Engineer: The target is a DUF5675 family protein from Aeromonas, possibly just one domain of it: MHFELKTHNIDGVGNFGSLFLDGELIARTCEREWLNNHPKKSCIPEGTYAMIPYESPSMGLCYALVNPELGVTLESAPGKRAHIVLQAGNFPVDVEGSIALGTTWHASSWGVKESRRAIFKFNEEFGLHKGLEHTLTITRLL

The starting design is a 63-residue minibinder: MTKAERVERLLAELREVIRQLRKSPDNEELFQELIAKIFSLIDKIDAISSKYSPVDRFFRRDR

A model of the two together, with the target as the first chain:
């Protein structure tokens, strides 16, 4: 499947987006702000990524995002971002450049809600444990 | 008005609300109001790009 993520970056705060499949809204997202792809501080660049099943040492089985031409690799390498995944988290501080999924916007803070429920349903629906691979195109509007 | 023109108008409004937020960093009541406005504008922009959204069914409890 080919997913589209449309984000809106708010300098000093974070990067907030909507995840689409075939024009249909799947989830809201929360990332670190754009800081020139700096490891752990920045969201990842706009572009198209492979979304692949990955066994994270810290989180277990998850979806990783990979595009070596954009400096995002599966495993660590000098000058590259690694271990960028779809994960649980409600606020930008909860992720180190990865993408947190939520069901809705947080009621009173910069973030999303029900992230554990959102990531669990995403992974089940789109076949993480079946080894299914997808693509993700990120567009930043703001 | 086209979809593109509607999106650009909403983006301009979004930029203005962010600018207002930055001008009054110590006003907590305004801060909360502007955060809600920003997320509302984001939702409006994203809805223009959506034909039909089963997300409401995907996460709804009353299903």
């Amino acid at each position: 499947m080919h997913f589209e993520l449309k984000t809106h970056n708010i300098d000093g705060v974070g990067n907030f987006g909507s995840l689409f499949l075939d024009g249909e809204l799947i989830a809201r997202t929360c990332e670190r702000e754009w800081l020139n792809n700096h490891p752990k501080k920045s969201c990842i660049p706009e572009g198209t990524y492979a979304m692949i099943p990955y066994e994270s040492p810290s989180m277990g089985l998850c979806y990783a995002l990979v595009n070596p031409e954009l400096g995002v690799t599966l495993e660590s390498a000098p000058g590259k971002r690694a271990h960028i995944v779809l994960q649980a988290g409600n606020f930008p501080v909860d992720v180190e450049g990865s993408i947190a999924l939520g069901t809705t916007w947080h009621a009173s803070s910069w973030g999303v809600k029900e992230s554990r429920r959102a990531i669990f349903k995403f992974n089940e629906e789109f076949g993480l444990h079946k080894g299914l691979e997808h693509t993700l195109t990120i567009t930043r509007l703001l | 008005m086209t979809k593109a023109e509607r999106v650009e108008r909403l983006l301009a409004e979004l930029r203005e609300v962010i600018r207002q937020l930055r001008k009054s960093p110590d006003n907590e009541e305004l801060f909360q109001e502007l955060i809600a406005k920003i997320f509302s504008l984001i939702d409006k922009i994203d809805a223009i790009s959506s034909k039909y959204s089963p997300v409401d069914r995907f996460f709804r409890r009353d299903r």

How does it sit?

Analyst: Its second helix lies across the target's strands, meeting His8, Phe16, Arg28 and Trp105 and reaching Trp110 in a loop. The first helix touches the target's Asp11, Trp110 and Leu142, while the binder's tail lies near the target's Lys121. All structures and binding effects here are computed, not measured, and may be mistaken.

Engineer: Is predicted binding worse or better with R22S?

Analyst: Neither; it is about unchanged. Arg22, in the binder's first helix, hydrogen-bonds to the backbone of the target's Asp11. The serine mutant has no reliable pose, so its contacts are uncertain. We keep arginine.

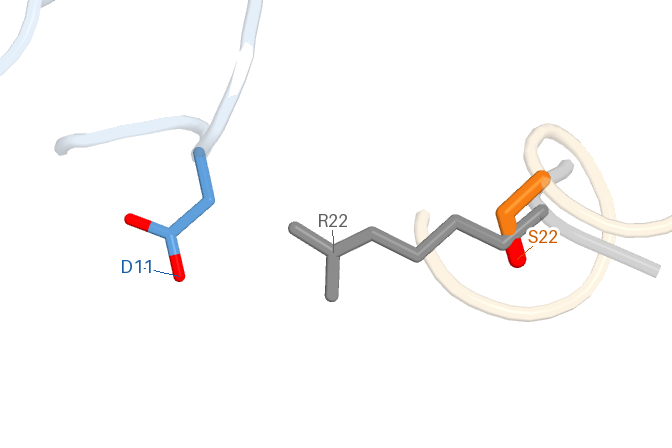
R22S beside the target's Asp11, with the old side chain gray, the new one orange and target residues blue. The close-ups each come from a single predicted structure, whose polar contacts are dashed; the text counts only contacts that most of the models share.

Engineer: Might the I42Q mutant be expected to bind more poorly?

Analyst: Yes, poorer binding is expected. Ile42, in the second helix, rests against the target's His8 and Trp105. The mutant cannot be placed with confidence, but a polar amide probably suits that spot between rings less well than a hydrocarbon.

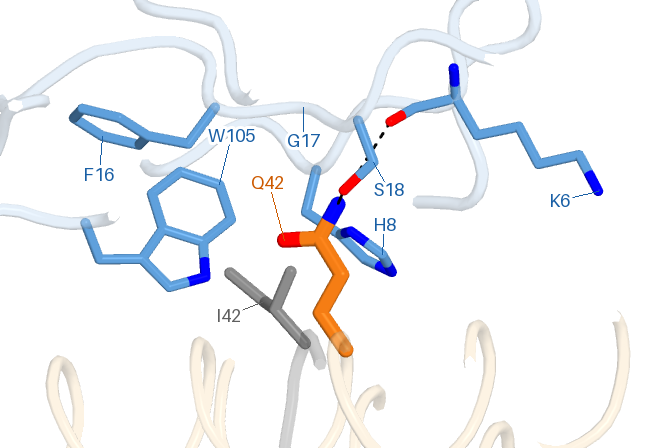
I42Q with the target's His8, Phe16 and Trp105.

Engineer: What is your verdict on I35R: a help, a hindrance or neither?

Analyst: A predicted help. Ile35, in the second helix, only packs on the target's Trp110. Arginine keeps that contact, lies along the target's Ser108 and Ser109, and hydrogen-bonds to the backbone of its His106 and Ala107. A long chain tipped with hydrogen-bond donors seems well suited to this loop. Elsewhere, the binder's Tyr52 and Arg61 pick up the target's Glu24. This becomes the working design.

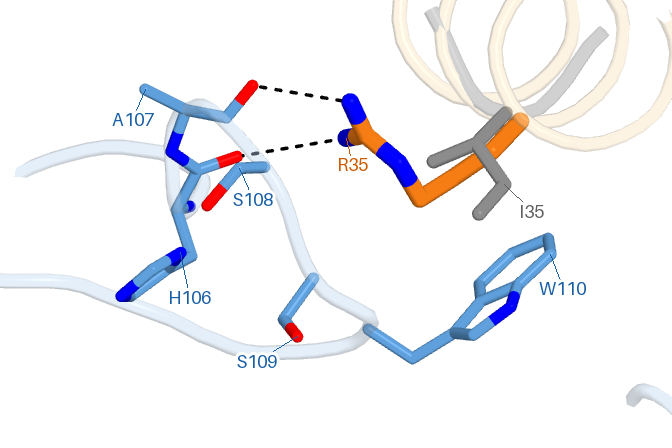
I35R with the target's loop from His106 to Trp110.

Engineer: Is R35E a neutral change?

Analyst: No, it is predicted to be detrimental, and the pose is uncertain. Glutamate cannot donate the hydrogen bonds that arginine makes to the target's loop, and its charge would likely be unwelcome near backbone carbonyls. Arg35 stays.

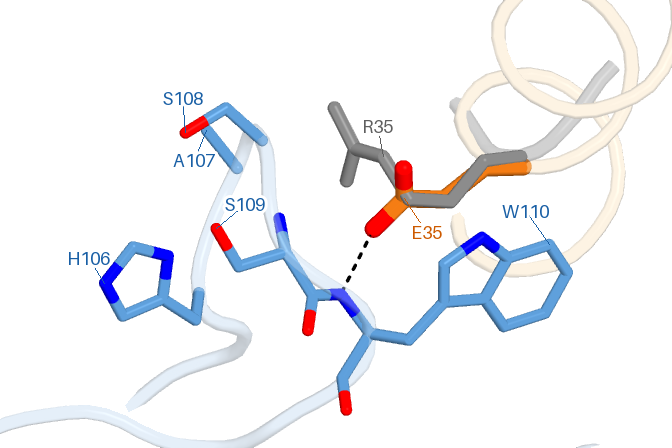
R35E with the target's His106, Ala107 and Trp110.

Engineer: Is binding worse or better with L21M and I42A together?

Analyst: Neither, by prediction. In the first helix, methionine packs on the target's Trp110 as leucine does. Ala42 keeps the target's His8 but loses Trp105, and the pose shifts, adding contacts with the target's loop while dropping some with its strands. Position 42 may tolerate smallness better than polarity, though the accompanying change clouds that. Neither is kept.

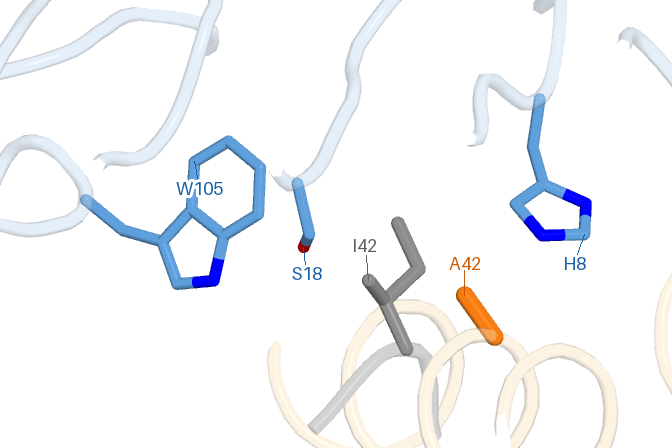
I42A with the target's His8, Ser18 and Trp105.

Engineer: Might F39E be expected to weaken binding?

Analyst: Yes, much poorer binding is expected. Phe39, in the second helix, nestles among the target's Phe16, Trp105 and Trp110. No dependable pose emerges for glutamate, which would presumably put a charge into that aromatic cluster.

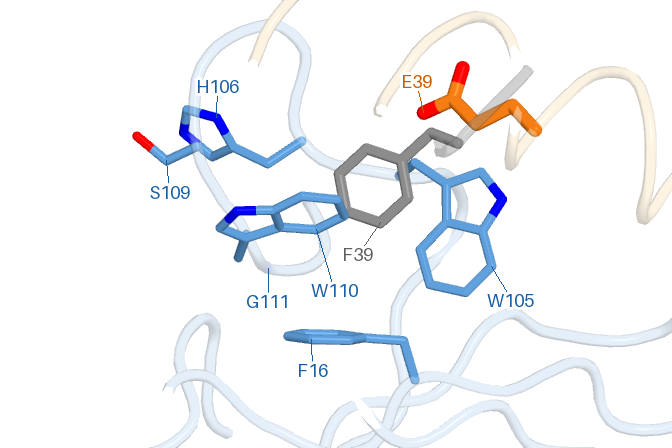
F39E among the target's Phe16, Trp105 and Trp110.

Engineer: And your verdict on F39V?

Analyst: A large predicted hindrance, again without a trustworthy pose. Valine is nonpolar but short, so hydrophobicity alone appears insufficient. Both mutants suggest that this site needs the broad surface of a ring. Phe39 remains.

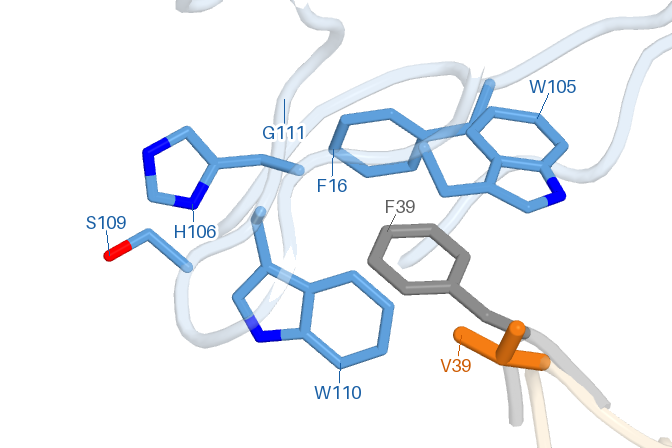
F39V among the target's Phe16, Trp105 and Trp110.

Engineer: Are R22K and K51M neutral as a pair?

Analyst: Yes, neutral in the prediction. The binder's Lys22 only grazes the target's Asp11. Lys51, in the loop after the second helix, packs and hydrogen-bonds at the target's Asp22 and Gly23, whereas methionine finds no lasting contact. These interactions look dispensable, but the working design stays as it is.

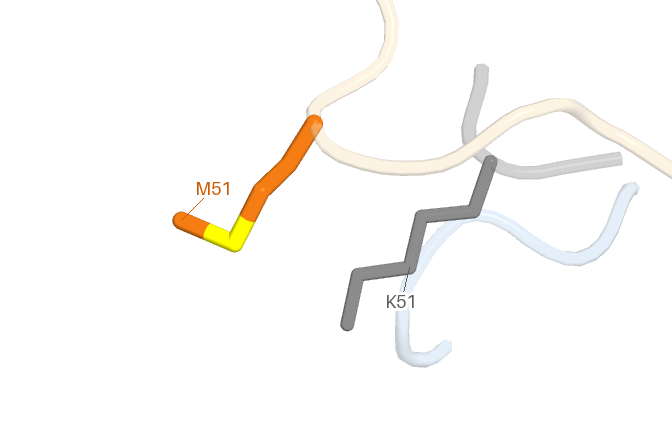
K51M, with the old binder laid onto the new pose and no target residue close enough to draw.

Engineer: Is binding worse or better with F58R?

Analyst: Better, as predicted by the computation. Phe58, in the third helix, packs on the target's Ile26, Lys121, Glu125 and Phe126, while arginine holds on to nothing. The pose shifts: the binder's Gln32 and Arg35 gain contacts with the target's Ser108 and Ser109, and its Asp46 gains packing on the target's Ser18 but loses a salt bridge to Arg28. Releasing the tail may let the second helix settle, though the contacts don't establish that. Arg58 is carried forward.

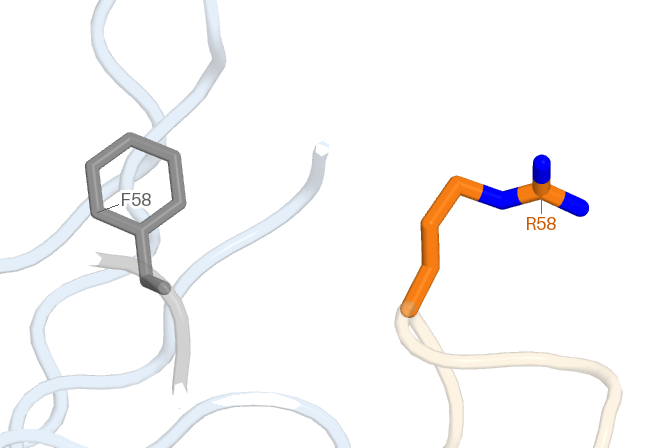
F58R, with the old binder laid onto the new pose and no target residue within drawing range.

Engineer: Might a mutant with D43N and R57P bind more poorly?

Analyst: No; it is expected to bind better. Asp43, in the second helix, forms a salt bridge with the target's Arg28 and a hydrogen bond with Trp105. Asparagine hydrogen-bonds to both, so a charge seems unnecessary. Position 57, in the third helix, has no steady contact before or after, though proline could stiffen the chain. The credit can't be divided, and both join the working design.

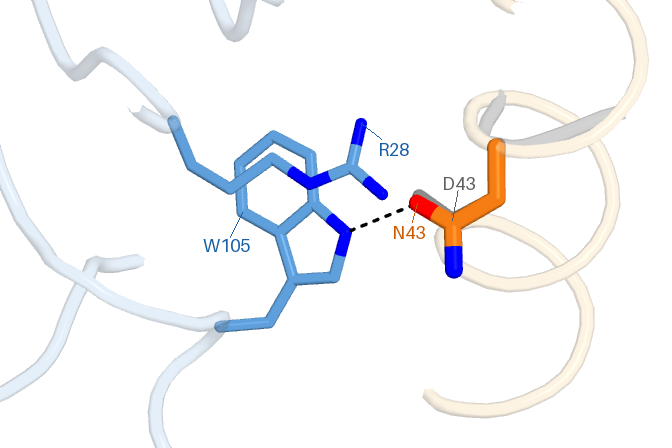
D43N with the target's Arg28 and Trp105.

Engineer: Is R22Q a help, a hindrance or neither?

Analyst: A predicted hindrance. Glutamine keeps arginine's hydrogen bond to the backbone of the target's Asp11, so the contacts don't explain it. Lost charge is no tidy answer either, since serine is tolerated on the starting design. Arg22 stays.

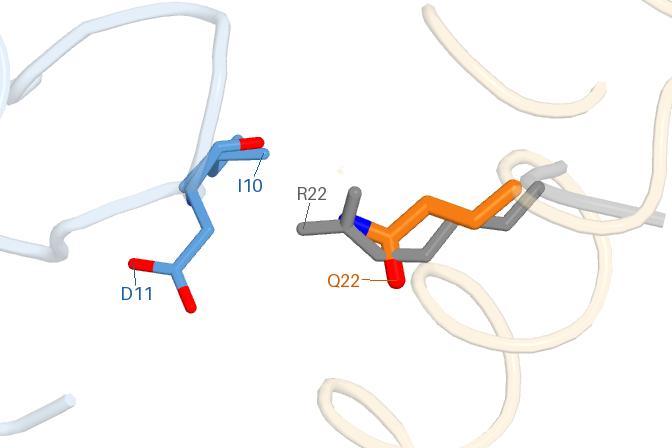
R22Q with the target's Ile10 and Asp11.

Engineer: Is L21V neutral for binding?

Analyst: No, it is predicted to be highly detrimental. Leu21 packs on the target's Trp110, which valine scarcely reaches. Since methionine preserves that contact, length probably matters here, and valine is also a poorer helix former. Leucine is retained.

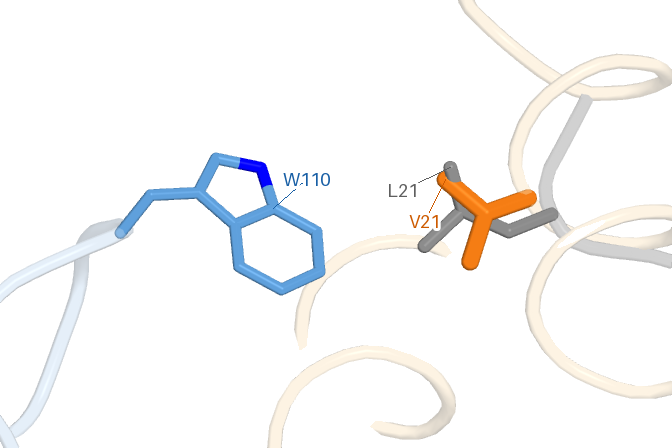
L21V beside the target's Trp110.

Engineer: Is binding worse or better with N43Q plus I45E?

Analyst: Far worse in the prediction, with no clear placement. Asn43 hydrogen-bonds to the target's Arg28 and Trp105, and Ile45, also in the second helix, rests on the target's His8. The longer amide might overshoot its partners, or glutamate might spoil nonpolar packing. Either or both could be responsible, and neither is kept.

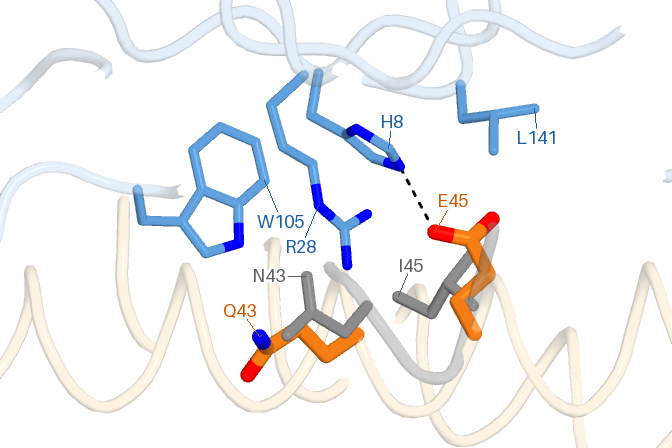
I45E and N43Q with the target's His8, Arg28, Trp105 and Leu141.

Engineer: Might L14R be expected to weaken binding?

Analyst: No; predicted binding improves. Leu14, in the first helix, packs on the target's His8 and Leu142. Arginine instead hydrogen-bonds to His8 and the backbone of Leu141. The binder's Arg15 also trades packing on the target's Leu142 for a hydrogen bond to its backbone, and Asp46 gains packing on the target's His8. The end of the target's chain seems to offer acceptors that leucine cannot use. Arg14 enters the working design.

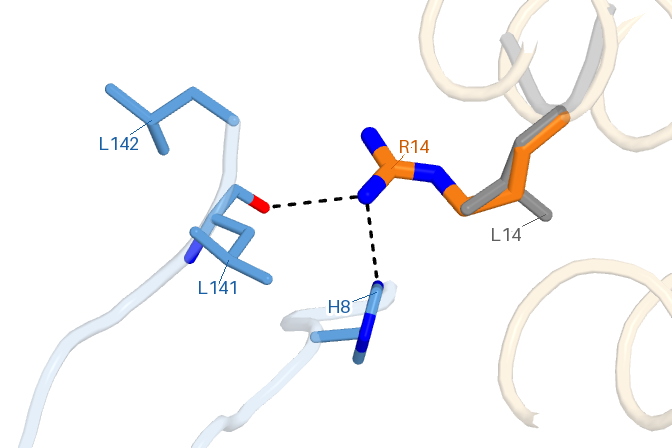
L14R with the target's His8, Leu141 and Leu142.

Engineer: What is your verdict on R6K?

Analyst: No real predicted effect. This position, early in the binder's first helix, makes no sustained target contact with either residue, and the charge is preserved. Arginine stays.

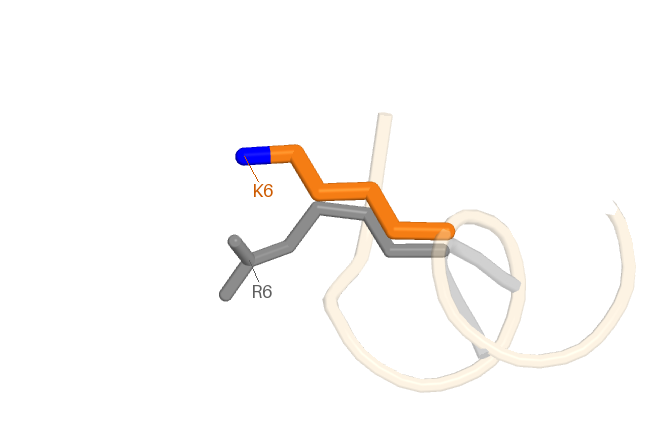
R6K, with no target residue near enough to draw.

Engineer: Are S50D and R63Q together neutral?

Analyst: No, they are predicted to be detrimental. Ser50, ending the second helix, fits against the target's Phe20 and Gly23, and aspartate loses both. Position 63, the binder's last, is unengaged either way. The binder's Arg14, Asp46 and Tyr52 also lose contacts with the target's Leu141, His8 and Lys6, respectively. The pair is dropped.

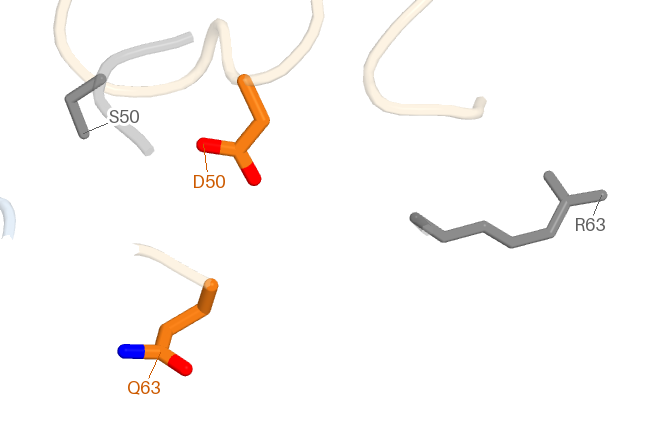
S50D and R63Q, with the old binder laid onto the new pose and no target residue close enough to draw.

Engineer: Is binding worse or better with S50D alone?

Analyst: Predicted to be worse, so this change does harm without R63Q. Aspartate leaves the target's Phe20 and just brushes Gly23, while the binder's Arg14 and Tyr52 again lose hydrogen bonds. A larger, charged group probably fits this close approach badly. Ser50 remains.

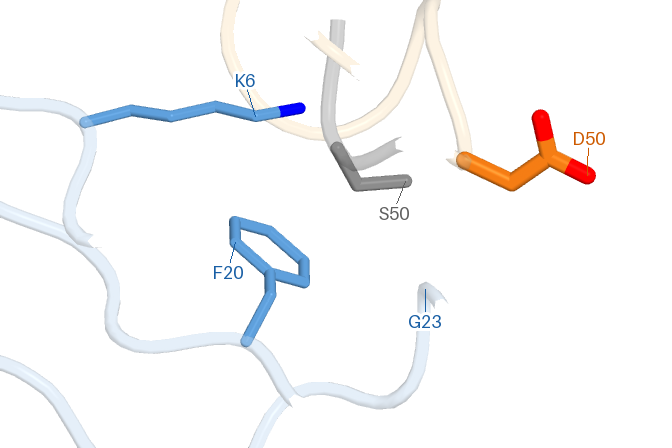
S50D with the target's Lys6, Phe20 and Gly23.

Engineer: Might R15K be expected to bind more poorly?

Analyst: Yes, poorer binding is expected. Arg15, in the first helix, hydrogen-bonds to the backbone of the target's Leu142, which lysine hardly contacts. The binder's Arg14 also loses its bond to the target's Leu141, and Asp46 its packing on His8. With charge conserved, arginine's reach and forked tip are the likely difference. It stays.

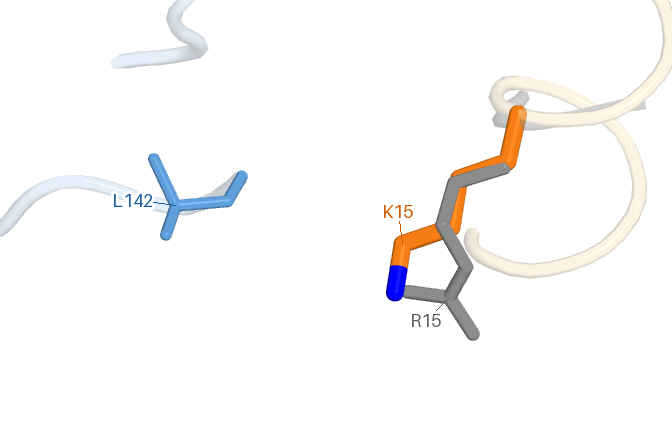
R15K beside the target's Leu142.

Engineer: Which design comes out best overall?

Analyst: The one carrying L14R, I35R, D43N, R57P and F58R. It is predicted to bind far better than the start, with a confidently modelled interface: MTKAERVERLLAERREVIRQLRKSPDNEELFQELRAKIFSLINKIDAISSKYSPVDPRFRRDR

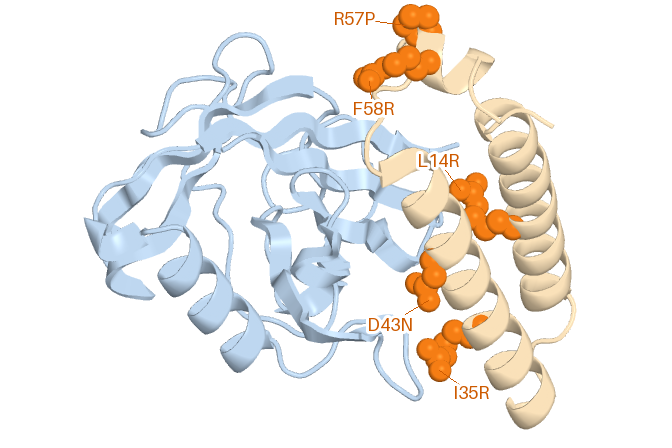
The final complex, with the target pale blue, the binder pale orange and side chains that differ from the start as orange spheres.

Engineer: So what does this target want from a binder?

Analyst: The predictions favor a nonpolar center: Phe39 among the target's Phe16, Trp105 and Trp110, a long hydrophobic side chain at 21 reaching Trp110, and a nonpolar one at 42 against His8. Around that, they favor arginines that hydrogen-bond to exposed backbone, with Arg35 at the target's His106 to Ser109 loop and Arg14 and Arg15 at its Leu141 and Leu142. Small, uncharged Ser50 suits the target's Phe20 and Gly23. Asn43 fits the target's Arg28 and Trp105, though its benefit appears only alongside Pro57, and position 58 need not touch the target.

They argue against acidic residues at 35, 39 and 50, valine at 21 or 39, glutamine at 22 or 42, lysine at 15, and Gln43 combined with Glu45.